Engineer: The target is a YjgF-like protein from Coleophoma, with this sequence: MSLPPSTPSIETFHPAGYPAAPPNMSHVVRAGNMVYTSGQIALDLNGCIPSGFEDQVTVALENLGRCLEAAEAKVSDIVHIRYYIVDFDPTLTTQPHNKYLLKFLNGHRPCCTLVPVPYLAKSEFKFEIEAVAAISV

The starting nanobody, numbered sequentially along its chain, is: EVQLQASGGGLVQAGGSLRLSCAASRSISLNDNVGWYRQAPGKQRELVASIVGTTNTEYPDSVKGRFAISRDNAENTVYLQMNSLKPEDTAVYYCNTMSLGFDFFWGQGTQVTVSS

Analyst: All structures here are computed, and the effect of each substitution is inferred from the modelled interface rather than measured.

Engineer: What does F104L do in the binder's CDR3?

Analyst: It is predicted to strengthen binding. Phe104 lies against the target's Pro19, Leu43, Asn46 and Gly47, while leucine keeps only Pro19 and Gly47. Contacts alone don't explain the gain, but a smaller hydrophobic side chain may fit between these loops more easily than a rigid ring. This variant becomes the working design.

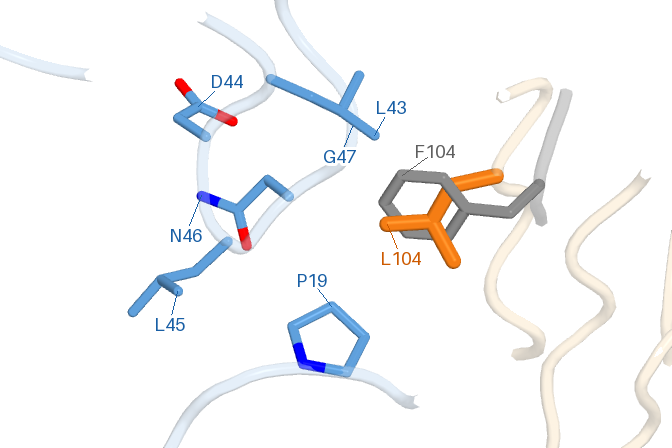
F104L near the target's Pro19, Leu43, Asn46 and Gly47, with the old side chain gray, the new one orange and target residues blue. The close-ups each come from a single predicted structure, whose polar contacts are dashed; some don't hold up in repeat predictions, and the text doesn't count them.

Engineer: And E58D, in CDR2?

Analyst: Predicted affinity holds about steady. Aspartate is one carbon shorter than glutamate but makes the same hydrogen bond to the target's His14, so either acid seems to serve. The binder's Leu104 also picks up the target's Leu43, with no clear benefit. The working design keeps Glu58.

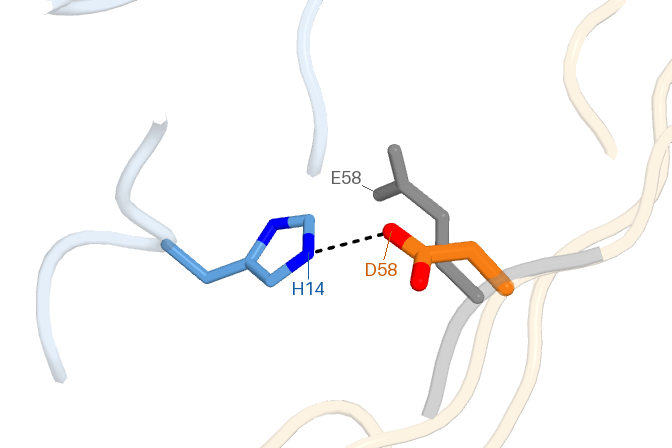
E58D beside the target's His14.

Engineer: What about reversing that charge with E58R?

Analyst: That is predicted to destabilize the complex. The hydrogen bond to the target's His14 disappears, and arginine only grazes the target's Thr12 and Ser26. A carboxylate can accept a hydrogen bond from histidine, whereas arginine's side chain is a donor, which may make it a poorer partner here. Glu58 stays.

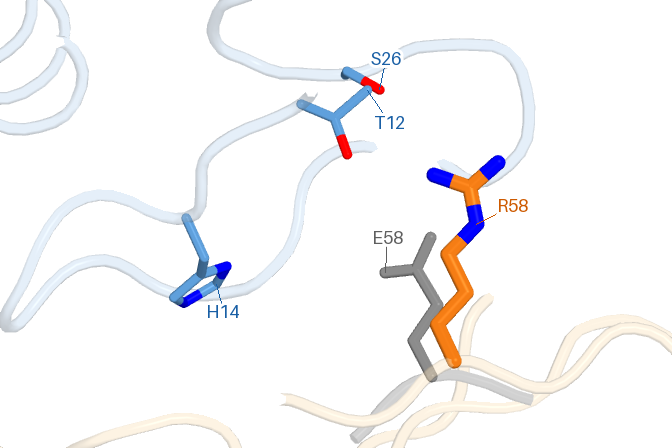
E58R with the target's Thr12, His14 and Ser26.

Engineer: How does N96L fare, at the base of CDR3?

Analyst: The complex is predicted to be about as stable as before. Asn96 hardly reaches the target's Pro19, and leucine hardly reaches its Ala20. Nearby contacts reshuffle, with the binder's Trp106 trading the target's Pro19 for Leu45, but the new hydrophobic side chain seems to find little to bury itself against. It is not carried forward.

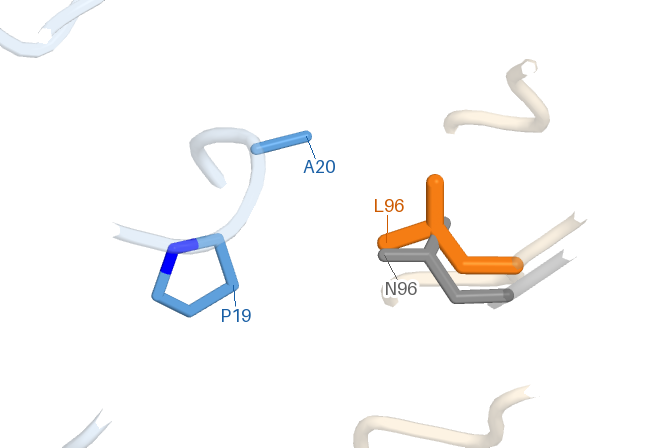
N96L near the target's Pro19 and Ala20.

Engineer: What happens with M98L, also in CDR3?

Analyst: Predicted affinity falls. Met98 rests on the target's Pro22, and leucine touches both Pro22 and Ala21, so lost contact is not the explanation. Possibly the flexible, unbranched methionine follows this loop's surface better than a branched side chain can. The working design retains Met98.

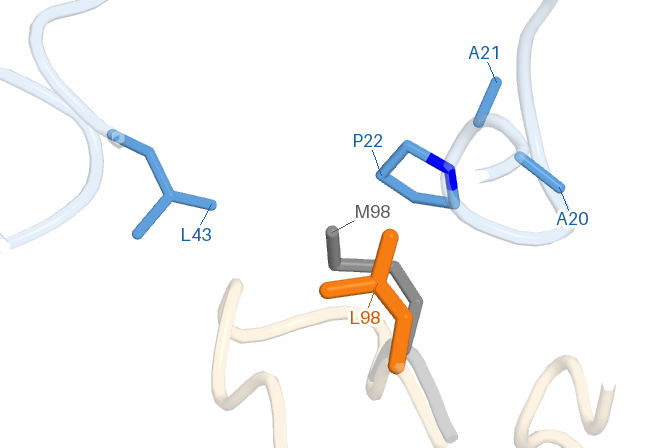
M98L with the target's Ala20, Ala21, Pro22 and Leu43.

Engineer: Suppose E58D is combined with L100N in CDR3?

Analyst: The pair is predicted to weaken binding sharply, and the binder no longer has a reliable placement. Before the change, Glu58 bonds to the target's His14 and Leu100 lies against its Pro23 and Asn24. Since E58D alone makes little difference, L100N is the likelier cause, perhaps because a polar amide covers a proline ring poorly. Neither is kept.

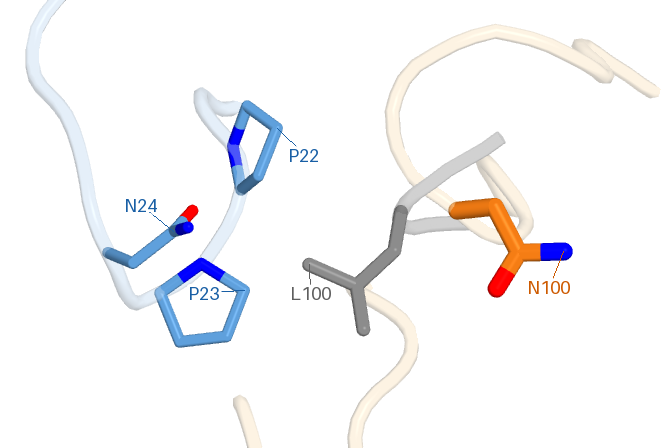
L100N beside the target's Pro22, Pro23 and Asn24.

Engineer: What does F102W do in CDR3?

Analyst: It is predicted to stabilize the complex. Phe102 sits among the target's Pro22, Met25, Ile41, Ala121 and Phe125. Tryptophan gives up Ala121, keeps the rest and adds His27, Leu43 and Lys122, while the binder's Leu104 also gains Leu43. The larger ring probably fills this mostly hydrophobic pocket more completely. Trp102 joins Leu104 in the working design.

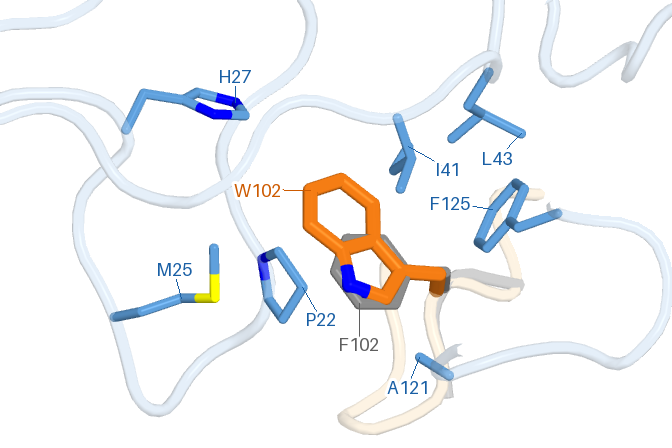
F102W among the target's Pro22, Met25, His27, Ile41, Leu43, Ala121 and Phe125.

Engineer: And E58V together with W102P?

Analyst: Predicted affinity drops steeply, and no dependable pose emerges. Valine cannot make Glu58's hydrogen bond to the target's His14. Proline lacks the broad ring that Trp102 sets into the pocket, and it also constrains the CDR3 backbone. Either could contribute, and this variant cannot separate them. Both are discarded.

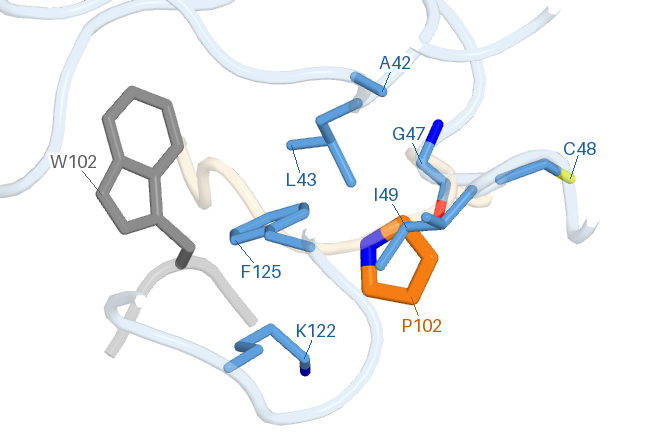
W102P, with the variant laid onto the earlier design's pose, near the target's Leu43, Gly47, Lys122 and Phe125.

Engineer: What about E58Y with L104F?

Analyst: Together they are predicted to weaken binding. Tyr58 only brushes the target's His14, losing the hydrogen bond. Phe104 regains the target's Asn46, but the binder's Gln44 and Trp106 lose the target's Gly17 and Pro19, respectively. The result fits the earlier preferences for an acid at 58 and leucine at 104, though their shares are unknown. The working design is unchanged.

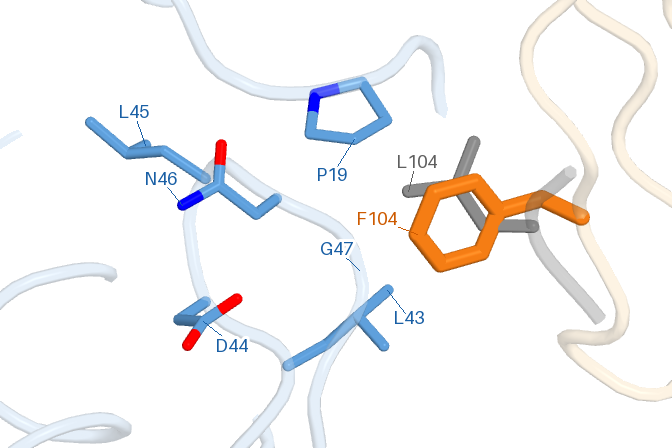
L104F near the target's Pro19, Leu43, Asn46 and Gly47.

Engineer: How does L100T compare?

Analyst: It leaves predicted affinity essentially level. Threonine keeps Leu100's contact with the target's Pro23 but not with Asn24, and the binder's Trp102 loses the target's Lys122. Unlike asparagine, threonine has a methyl group, which may be enough to cover the proline. Leu100 remains in the working design.

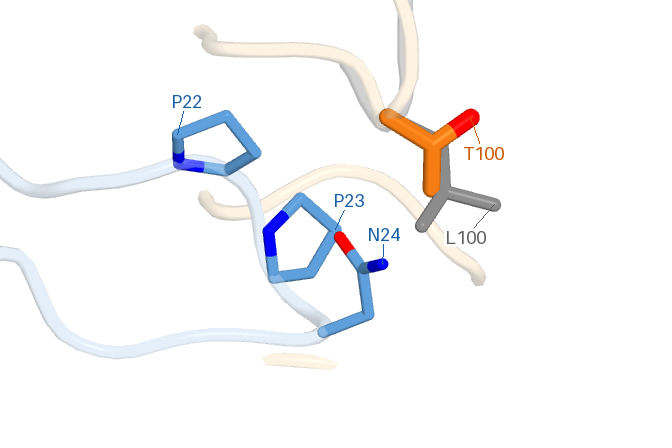
L100T beside the target's Pro22, Pro23 and Asn24.

Engineer: What comes of M98R plus W102L?

Analyst: They are predicted to destabilize the complex severely, leaving no trustworthy pose. Met98 and Trp102 both lie against the target's Pro22. Arginine would bring a charge to that nonpolar surface, and leucine would fill much less of the pocket than tryptophan. Both are plausible causes, neither is isolated, and neither substitution is kept.

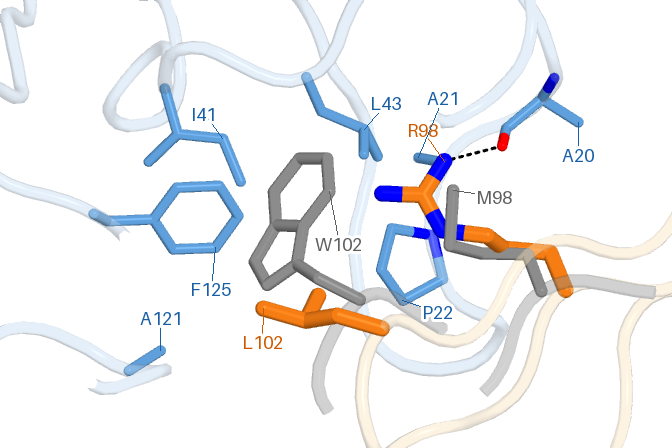
M98R and W102L with the target's Ala21, Pro22, Ile41, Leu43 and Phe125.

Engineer: And S99W, in the same loop?

Analyst: Binding is predicted to weaken. Ser99 only skims the target's Pro22 and Pro23, and tryptophan does no more despite its size. The binder's Trp102 loses the target's Lys122, but that also happens with L100T at no evident cost. The contacts leave this unexplained, though the bulk may disturb CDR3. Ser99 stays.

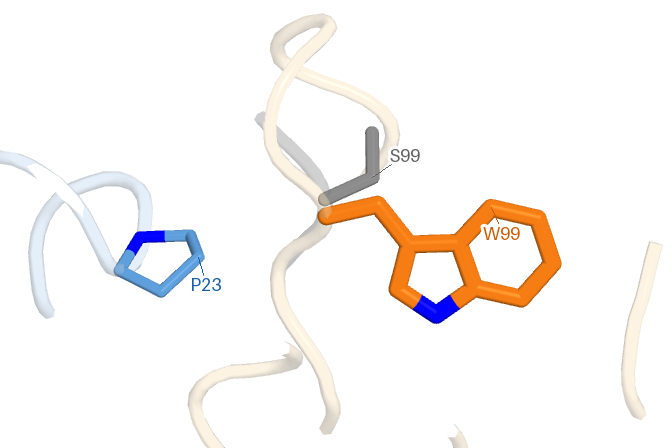
S99W near the target's Pro23.

Engineer: What does L104R do?

Analyst: Predicted affinity goes down. Arginine keeps leucine's contacts with the target's Pro19, Leu43 and Gly47, and adds hydrogen bonds to the target backbone at Pro19, Ala20 and Asp44. Those bonds may not repay the cost of stripping water from a charged group and fixing a long side chain in place. Leu104 is retained.

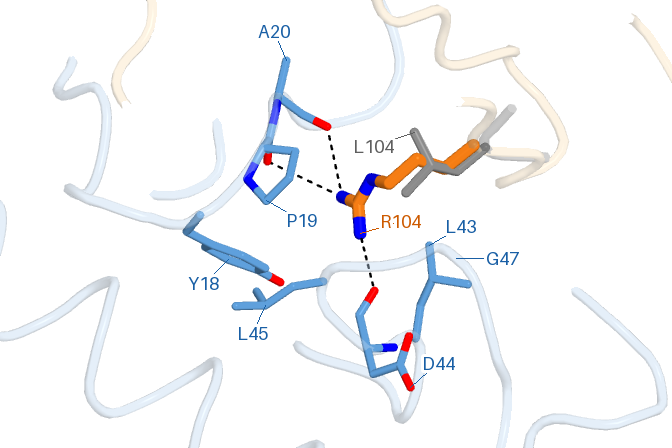
L104R with the target's Pro19, Ala20, Leu43, Asp44 and Gly47.

Engineer: What about D103L and L104Q together, both in CDR3?

Analyst: This variant is predicted to destabilize the complex. Asp103's salt bridge to the target's Lys122 is gone, and Leu103 finds no lasting partner. Gln104 replaces leucine's packing with a hydrogen bond to the backbone of the target's Gly47. The binder also shifts: its Asn33 moves a backbone bond from the target's Ala21 to Ala20, and its Tyr37 leaves the target's Pro19. The lost charge pair and the lost packing could each matter. Neither substitution is carried forward.

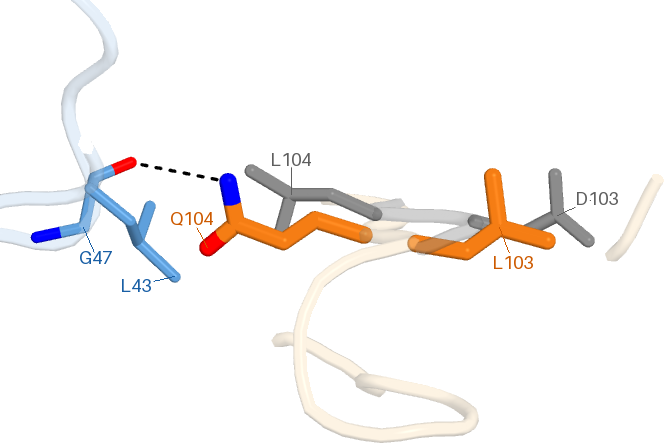
D103L and L104Q, with the old binder laid onto the new pose, near the target's Leu43 and Gly47.

Engineer: And D32Y in CDR1, paired with G101K in CDR3?

Analyst: The pair is predicted to strengthen binding. Position 32 makes only glancing contact with the target's Pro23 before and after, as does position 101 with the target's Lys122. The binder's Trp102 loses its contact with that lysine. The contacts don't account for the gain. Loop shape or overall charge might, but neither substitution can be credited alone. Both enter the working design.

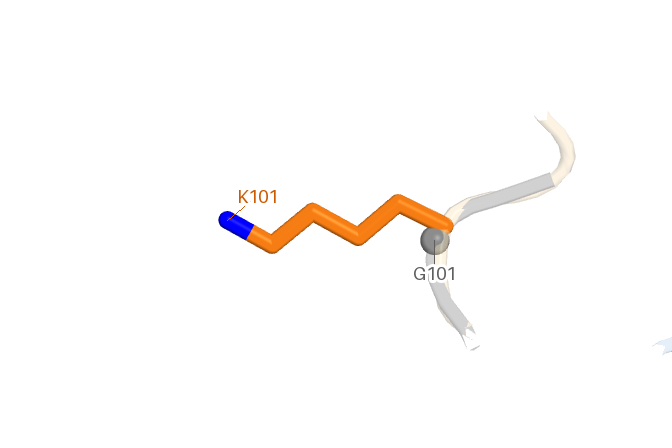
G101K, with no target residue close enough to be drawn.

Engineer: Which design comes out best overall?

Analyst: The one carrying D32Y, G101K, F102W and F104L. It is predicted to bind far more strongly than the start, although its modelled interface is only moderately confident. Its sequence is: EVQLQASGGGLVQAGGSLRLSCAASRSISLNYNVGWYRQAPGKQRELVASIVGTTNTEYPDSVKGRFAISRDNAENTVYLQMNSLKPEDTAVYYCNTMSLKWDLFWGQGTQVTVSS

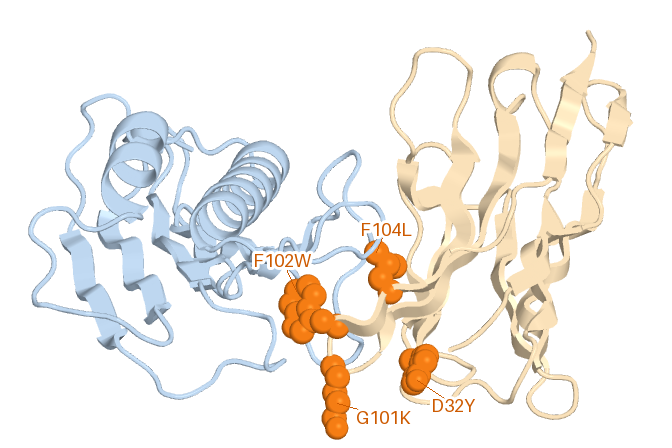
The whole final complex, with the target pale blue, the binder pale orange and the side chains that differ from the start as orange spheres.

Engineer: So what does this target want from a binder?

Analyst: The predictions favor a largely hydrophobic CDR3 fitted around the target's proline-rich loop. Binder position 102 prefers a large aromatic, tryptophan over phenylalanine, against the target's Pro22, Met25, His27, Ile41 and Phe125. Position 104 does best with leucine against the target's Pro19, Leu43 and Gly47. Methionine suits 98, on the target's Pro22, and leucine or threonine suits 100, on its Pro23.

Around that core, the predictions favor an acid at binder position 58 for the target's His14. The best design also keeps Asp103 paired with the target's Lys122, and its Asn33, Tyr37, Arg45 and Trp106 bond to the target backbone, though none of these five is varied alone. Tyr32 and Lys101 are favored as a pair, for unclear reasons.

The predictions argue against arginine at 58 or 104, leucine at 98, tryptophan at 99 and probably asparagine at 100. Combinations that take the aromatic ring from 102 are among the worst. Extra contacts or hydrogen bonds do not by themselves raise predicted affinity, so each side chain's size and polarity should match the surface it meets.